The target is TagF, a type VI secretion system-associated protein from Betaproteobacteria.

Target sequence: MLPGESAPGWYGKLPALGDFASRRLPQGFVAAWDGWLQRGLAYSQEHLGAAWLDSFLTAPVWRFVLGERTLDTGAWAGIVLPSVDRVGRYFPLTLCAPLPAFSPTAATLGALTRWTAALEDVARAGLDPLATVDSFDASLAGCPAPLLPATPPSALGDALLRGDAFVRLSGGDGAGLPVVAGDAASHLGAALFAPYTLWWCSGDAGAADGFACHGMPSAAVFARMLQYAPGQA

Starting nanobody, numbered sequentially along the chain: QVQLVESGGGLVQAGGSLRLSCAASGSTFFDFPPGWYRQAPGKQRELVATIEIDGSAEYADSVKGRFTISRDNAKNTVYLQMNSLKPEDTAVYYCRHFVLVDGRFRKYWGQGTQVTVSS

Modelled complex:
Amino acid sequence: MLPGESAPGWYGKLPALGDFASRRLPQGFVAAWDGWLQRGLAYSQEHLGAAWLDSFLTAPVWRFVLGERTLDTGAWAGIVLPSVDRVGRYFPLTLCAPLPAFSPTAATLGALTRWTAALEDVARAGLDPLATVDSFDASLAGCPAPLLPATPPSALGDALLRGDAFVRLSGGDGAGLPVVAGDAASHLGAALFAPYTLWWCSGDAGAADGFACHGMPSAAVFARMLQYAPGQA
Amino acid sequence: QVQLVESGGGLVQAGGSLRLSCAASGSTFFDFPPGWYRQAPGKQRELVATIEIDGSAEYADSVKGRFTISRDNAKNTVYLQMNSLKPEDTAVYYCRHFVLVDGRFRKYWGQGTQVTVSS
């Protein structure tokens, strides 16, 4: 979907469907995301054996933010949860939207936390046996991702990341050193987060039931995500 | 509200056979993947067998080749055929179904049926 249009897309299975479907997601993102899901599912099936299905079906709704250098498709946020198709084949359902350049602050993560809670409500309604694909998709399109403030370019931020020995500061029109420093802080936050992903469970307002990874979670971490039991941290 | 009722347990000599039944009743047809568990005294409940909607089955290694899970969708009933029983198979056997309710996969258990295998 286009950056100026924040309507979320989705990928995976719904009880109303006989097979996989995707809406409003670029093919490149779906391919990369599916590749990660398939590797995690295959590893977890191999390592959990007969316990796999109970683990998958009872897995929590995971909320996520992907930094822009993790799937090589830009930054993303959304949710992923257990689902099933009409013929009983299990596969996760993903609801998500692209993000602009992202700096993780209390304000931006607060907005994403509220939005992913709303996505969870949409997803759970879509899993209702009486739901249609069209009613689910319409509900999702009515739940746009929050508009996040742009991370401004910062020559100071770039110089600090390079480790430059000397950096000449110049404020723009009316900008003083506090603005220049604040822009650099936001820039560094976005740059440092870019290779990371952040994950947390639904319903854990303020709880420390989450983690960050460099890159996408490994297949072993994915298996642990399936067995995660909220409230036992 | 889903209710699960197991039957077919009892006392049997080693090498014998039993067939357990689990009848599901309630307001739903959604049957994600029914299974049998067992719990011996002092041990944790363990998975014995599951069966998918398409009829494919998975078994714990300890029962492979001796136990067979099957389902009759018309009767909302799941069966466990247990052959070549060993004293180690002595346990309370529980039926377990998942039902998709309010966008969540919820687990339902039966009351259990005792299987005792004498040596």
């Amino acid at each position: 979907m286009l950056p100026g249009e924040s309507a979320p897309g989705w990928y995976g299975k719904l009880p109303a469907l006989g097979d996989f479907a995707s809406r409003r997601l670029p093919q490149g993102f779906v391919a990369a995301w599916d590749g990660w899901l398939q590797r995690g599912l295959a590893y977890s099936q191999e390592h959990l054996g007969a316990a796999w299905l109970d683990s998958f079906l009872t897995a929590p709704v995971w909320r996520f933010v992907l930094g822009e250098r993790t799937l090589d498709t830009g930054a993303w946020a959304g949710i992923v949860l257990p689902s099933v198709d009409r013929v009983g084949r299990y596969f996760p359902l993903t609801l998500c939207a692209p993000l602009p350049a992202f700096s993780p602050t209390a304000a931006t993560l607060g907005a994403l936390t509220r939005w992913t809670a709303a996505l969870e409500d949409v997803a759970r309604a879509g899993l209702d046996p009486l739901a249609t694909v069209d009613s689910f998709d319409a509900s999702l399109a009515g739940c746009p991702a929050p508009l996040l403030p742009a991370t401004p370019p910062s020559a100071l931020g770039d110089a600090l990341l390079r480790g430059d020995a000397f950096v000449r500061l110049s404020g723009g029109d009316g900008a003083g050193l506090p603005v220049v420093a604040g822009d650099a802080a936001s820039h560094l936050g976005a740059a440092l987060f870019a290779p990371y992903t952040l994950w947390w469970c639904s319903g854990d307002a303020g709880a420390a039931d989450g983690f960050a990874c460099h890159g996408m979670p490994s297949a072993a971490v994915f298996a642990r995500m399936l067995q995660y039991a909220p409230g036992q941290a | 509200q889903v209710q699960l009722v197991e039957s077919g347990g009892g006392l049997v000599q080693a090498g014998g056979s039993l067939r357990l039944s689990c009848a599901a009743s309630g307001s739903t047809f959604f049957d994600f993947p029914p299974g049998w568990y067992r719990q011996a005294p002092g041990k944790q409940r363990e998975l014995v067998a599951t069966i998918e909607i398409d009829g494919s089955a998975e078994y714990a290694d300890s029962v492979k080749g001796r136990f067979t899970i099957s389902r009759d969708n018309a009767k909302n009933t799941v069966y466990l055929q247990m052959n070549s029983l060993k004293p180690e198979d002595t346990a309370v056997y529980y039926c377990r179904h998942f039902v998709l309710v309010d966008g969540r996969f919820r687990k339902y258990w039966g009351q259990g049926t005792q299987v005792t295998v004498s040596s």

All structures and binding effects here are computed by a model rather than measured.

## Trial 1

Is the combination of binder mutations Asp102Glu, Gly103Ala and Phe105Met beneficial, detrimental or neutral? Detrimental: predicted binding falls sharply, so the starting design remains the reference, our best so far.

In the reference's CDR3 loop, Phe105 rests against target Leu57, Pro82, Ser83 and Val84, while the Gly103 backbone hydrogen-bonds to target Arg124, which Asp102 only grazes. The mutant cannot be placed reliably, so we can only suspect that the flat ring or the flexible glycine is missed.

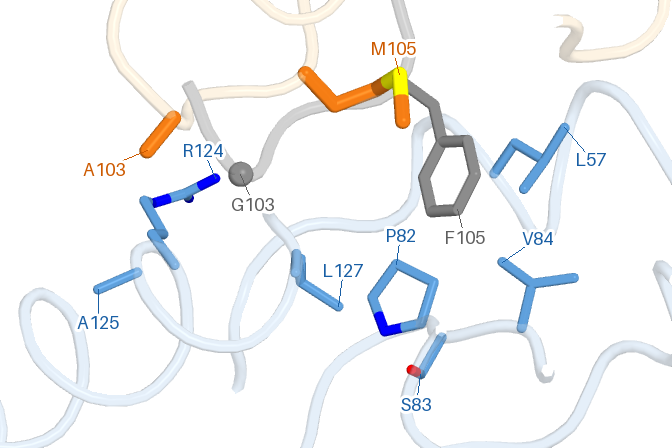
Phe105Met and Gly103Ala, old side chains in gray and new in orange, with target residues including Leu57, Val84 and Arg124 in blue. Only one of the repeated predictions is pictured each time, with dashes for its possible hydrogen bonds; the description keeps to bonds found in a majority of the models.

## Trial 2

True or false: Ile53Leu, Phe98Tyr and Arg104Tyr would cost the binder some binding. True, the model predicts a loss, and the reference stays.

The binder's Leu53 meets target Val87, and its Tyr98 and Tyr104 hydrogen-bond to target Asp54 and Arg124, respectively. But Asp54 loses a hydrogen bond from binder Tyr37 and a salt bridge from binder Arg96. The new bonds may not repay that cost.

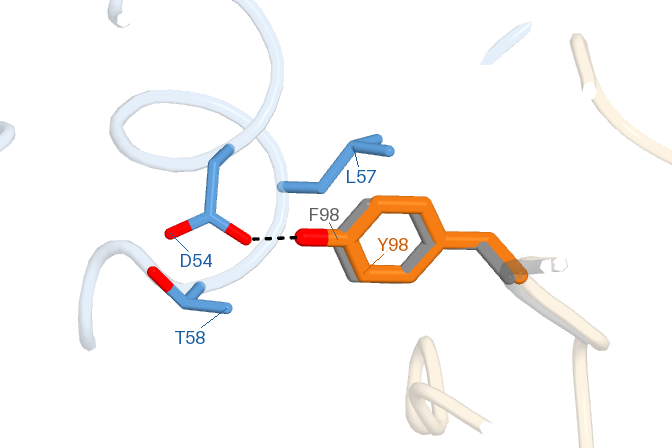
Phe98Tyr beside target Asp54, Leu57 and Thr58.

## Trial 3

How do Phe32Leu and Ile53Leu look for binding? Unremarkable, with predicted binding about unchanged, so we keep the reference.

Shrinking CDR1 residue 32 gives up its contacts with target Val84 and Tyr90. Meanwhile, binder Phe30 reaches Val84, and the new CDR2 leucine settles against target Gly88, which isoleucine only brushed. These shifts plausibly cancel.

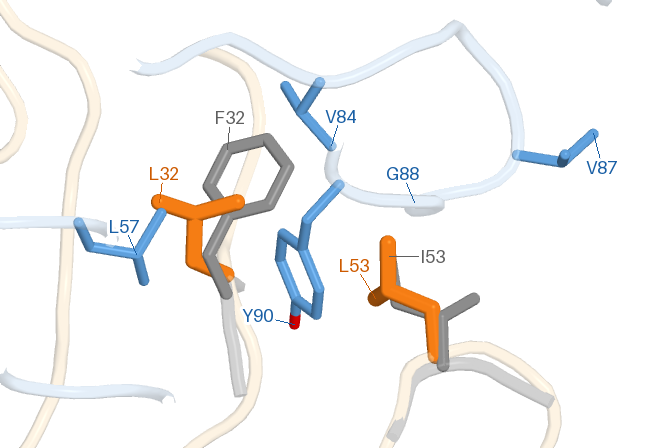
Phe32Leu and Ile53Leu near target Val84, Val87, Gly88 and Tyr90.

## Trial 4

Does pairing Phe32Leu with Pro33Gln render the binder less effective? No, it is predicted to bind more effectively, and it becomes the reference.

This time Leu32 keeps both target Val84 and Tyr90. Gln33 retains target Leu53 but drops proline's contacts with Leu57 and Tyr90. Binder Phe30 gains target Val84 and Arg86, and binder Ile53 gains Val87, while framework residues Tyr37, Leu47 and Arg96 lose their contacts. Closer packing by the loops seems to outweigh the framework's losses.

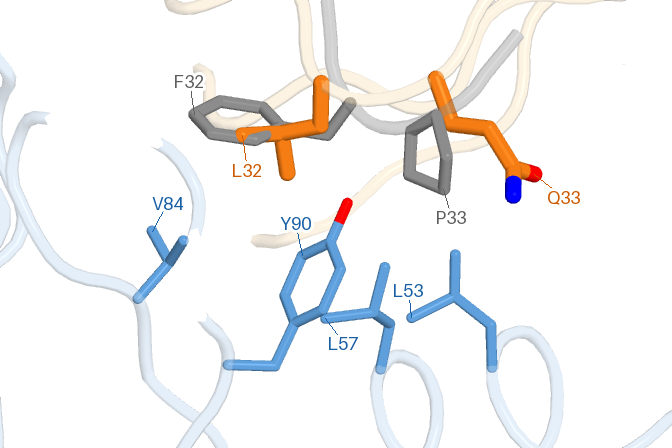
Phe32Leu and Pro33Gln with target Leu53, Leu57, Val84 and Tyr90.

## Trial 5

Which word fits Gln33Pro with Arg104Tyr: beneficial, detrimental or neutral? Detrimental, by a wide computed margin, and neither is kept.

Proline regains target Tyr90, and Tyr104 lies against target Arg124 without arginine's charge repulsion. Yet binder Ile53 loses target Val87, and binder Leu100 loses target Pro15. Proline's constrained backbone may shift the fit, although the pair cannot be separated here.

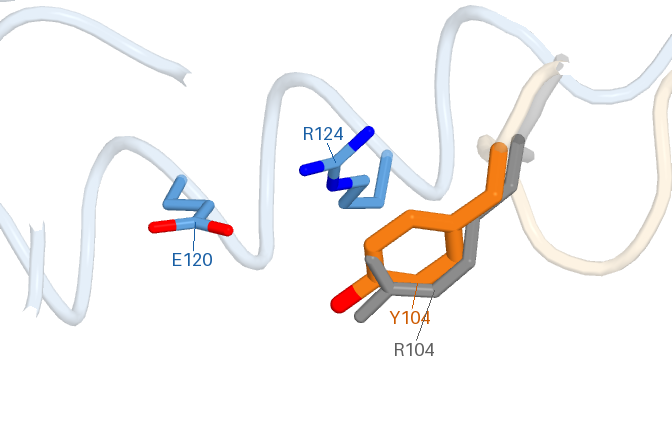
Arg104Tyr near target Glu120 and Arg124.

## Trial 6

True or false: Glu52Tyr and Leu100His would weaken binding. True, predicted binding drops steeply, and the reference stands.

Binder Glu52 had hydrogen-bonded to target Tyr90, and Leu100 had sat against target Pro15 and Leu127. Polar histidine may suit that greasy patch poorly, and tyrosine may disrupt the hydrogen bond, but there is no trustworthy model of the new complex to check.

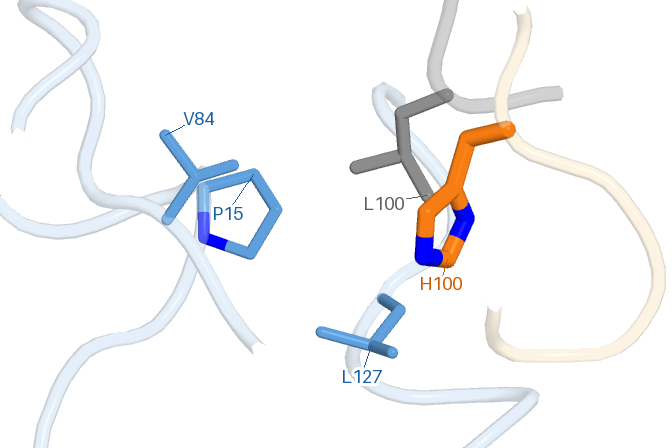
Leu100His, laid onto the earlier design's pose, with target Pro15, Val84 and Leu127.

## Trial 7

What is the outlook for Phe98His, Gly103Val and Phe105Tyr? Poor; modelled binding deteriorates greatly, and all three are dropped.

The two phenylalanines had shared target Leu57, and both replacements are more polar. Valine adds a branched side chain where the binder's backbone had bonded to target Arg124. Any of these could hurt, and the mutant's position is too uncertain to tell us which.

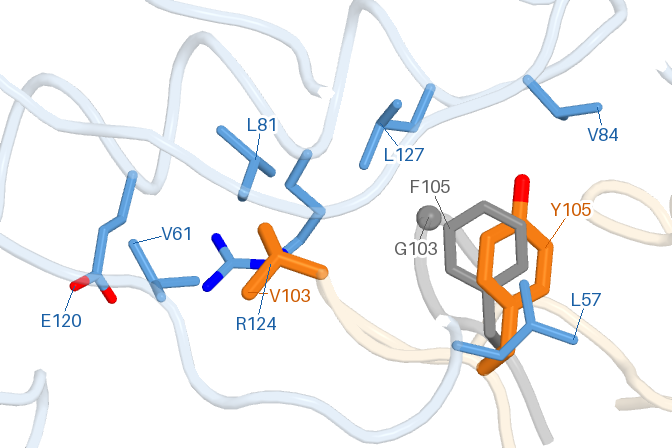
Phe105Tyr and Gly103Val with target Leu57, Val84, Arg124 and Leu127.

## Trial 8

Do Phe30Met, Phe98Arg and Arg104Tyr make the binder less effective? No, more effective in the prediction, and this is our new reference.

Phe98 had simply lain against negatively charged target Asp54. Arg98 forms a salt bridge with it, while also contacting target Leu53 and Leu57. Tyr104 removes a positive charge beside target Arg124, and Met30 keeps target Arg86 but releases Val84. Better charge matching probably outweighs the losses, which include the contacts of binder Leu32 and Glu52 with target Tyr90. Notice that Arg104Tyr has also appeared in two losing trials, so it guarantees nothing.

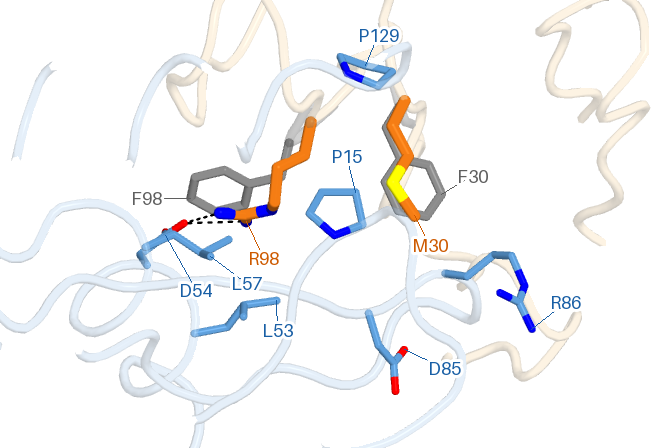
Phe30Met and Phe98Arg with target Leu53, Asp54, Leu57 and Arg86.

## Trial 9

Would you call Gln33Glu, Glu52Arg and Arg98Ile beneficial, detrimental or neutral? Detrimental, according to the model, so the reference is unchanged.

Glu33 gains a hydrogen bond to target Tyr90, and Arg52 gains one to the backbone of target Gly88, where their predecessors made only glancing contacts. Ile98 still touches target Leu57 but cannot form the salt bridge to Asp54, which may be worth more than both additions.

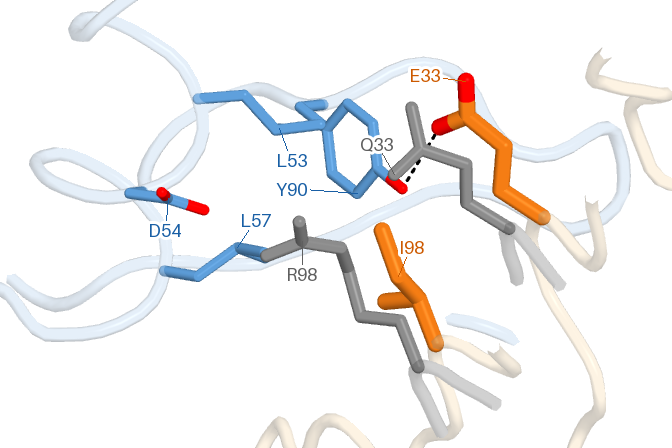
Arg98Ile and Gln33Glu near target Leu53, Asp54, Leu57 and Tyr90.

## Trial 10

True or false: Arg98Lys and Tyr104Ile would sacrifice some binding. True, and the predicted loss is large, so both are discarded.

Lys98 preserves the salt bridge to target Asp54 but loses arginine's packing against target Leu53 and Leu57. Ile104 still touches target Arg124, yet the backbone bond from binder Gly103 to that residue disappears. Keeping the charge is apparently not enough when the surrounding fit suffers.

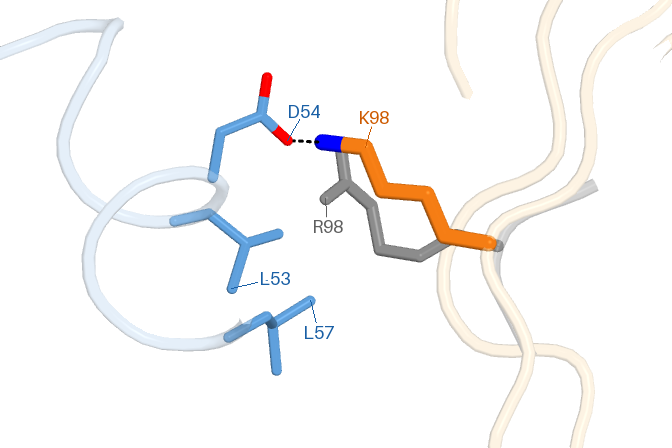
Arg98Lys beside target Leu53, Asp54 and Leu57.

## Trial 11

How does binding look with Leu32Phe, Glu52Asp and Lys107Arg? Poor; it is computed to deteriorate badly, and the reference holds.

Residue 32 trades target Val84 for Leu57 and Tyr90, while binder Arg98 loses Leu57, perhaps displaced by the ring. The shorter Asp52 makes no lasting contact, and Arg107 keeps lysine's salt bridge to target Asp54. These modest shifts do not fully explain so large a drop.

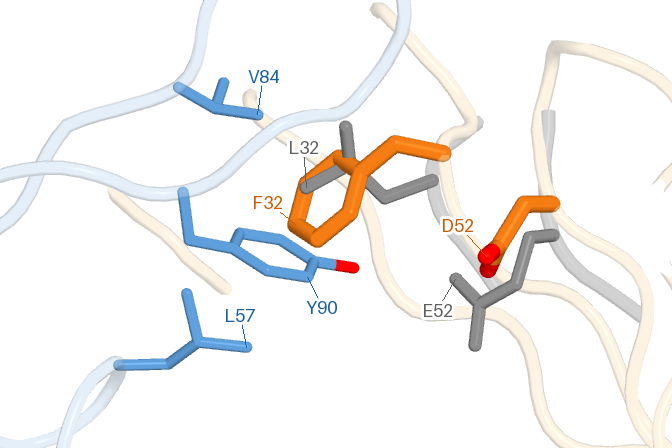
Leu32Phe and Glu52Asp with target Leu57, Val84 and Tyr90.

## Trial 12

Do Phe29Tyr, Tyr104Arg and Phe105Ile leave the binder less effective? Yes, far less by the model's estimate, and none is carried forward.

Ile105 keeps target Leu57 but loses the ring's reach across Pro82, Ser83 and Val84. Arg104 again puts a positive charge beside target Arg124. Both are plausible costs, whereas residue 29 only skims target Pro129 in either form.

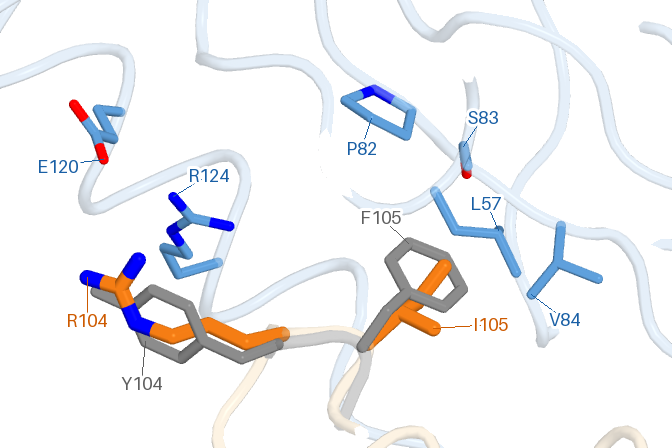
Phe105Ile and Tyr104Arg with target Leu57, Pro82, Ser83, Val84 and Arg124.

## Trial 13

Are Thr28Gly, Pro34Met and Ile53Leu together beneficial, detrimental or neutral? Beneficial for predicted binding, and this design becomes the reference.

Binder Leu53 covers target Gly88 as well as Val87. Gly28 largely gives up threonine's contacts with target Pro129 and Leu130, but binder Met30 picks up Pro129. Binder Arg98 loses target Leu57. Residue 34 has no stable target contact before or after, so any effect is probably indirect, through loop shape. Since Ile53Leu also appeared in trials that brought no gain, we cannot credit it alone.

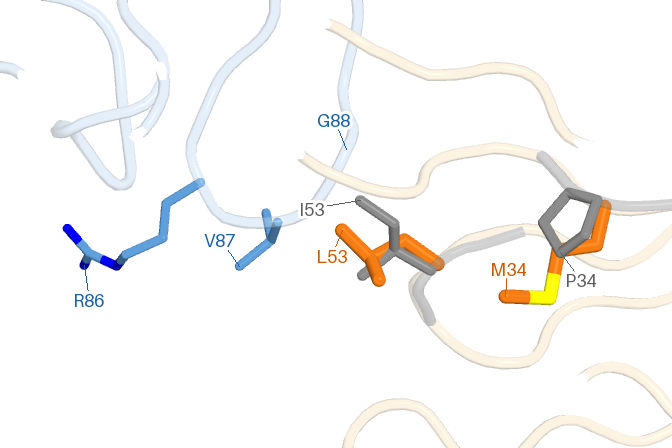
Ile53Leu and Pro34Met with target Arg86, Val87 and Gly88.

## Trial 14

True or false: Gly28Asp, Leu53Tyr and Phe105Tyr would cost some binding. True, binding is expected to weaken, and the reference is retained.

Asp28 reaches target Leu130 and Tyr53 keeps leucine's contacts, but binder Met30 loses target Pro129. Tyr105 hydrogen-bonds to the backbone of target Pro82 while losing Ser83 and Val84, suggesting that the hydroxyl pulls the ring from a better seat.

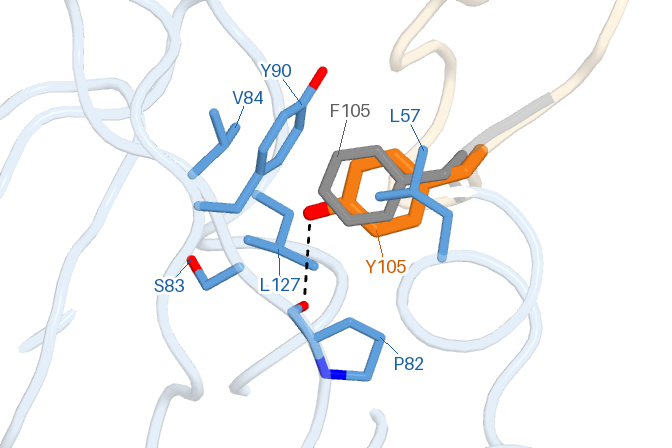
Phe105Tyr among target Leu57, Pro82, Ser83 and Val84.

## What the target wants

The best design overall comes from trial 13 and is predicted to bind far better than the start. It carries Thr28Gly, Phe30Met, Phe32Leu, Pro33Gln, Pro34Met, Ile53Leu, Phe98Arg and Arg104Tyr.

Final sequence: QVQLVESGGGLVQAGGSLRLSCAASGSGFMDLQMGWYRQAPGKQRELVATIELDGSAEYADSVKGRFTISRDNAKNTVYLQMNSLKPEDTAVYYCRHRVLVDGYFRKYWGQGTQVTVSS

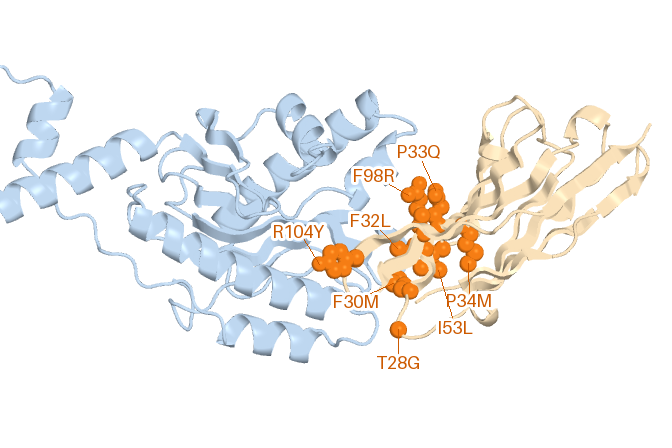
The final complex, with the target pale blue, the binder pale orange and side chains that differ from the start as orange spheres.

In CDR3, the predictions favor phenylalanine at 105 against target Leu57 and Pro82 through Val84, leucine at 100 against target Pro15 and Leu127, and glycine at 103 bonding through its backbone to target Arg124. They also favor matched charges: binder Arg98 and Lys107 at target Asp54, and uncharged Tyr104 beside target Arg124.

In the other loops, they favor nonpolar side chains, with binder Met30 on target Arg86 and Pro129, binder Leu32 on target Val84, and binder Leu53 on target Val87 and Gly88. Glutamine appears preferable to proline at binder position 33.

Because mutations always came in groups, each preference is an inference. With that caution, the predictions argue against replacing binder Glu52, Leu100, Gly103 or Phe105, and against gaining hydrogen bonds at the expense of packing or a salt bridge.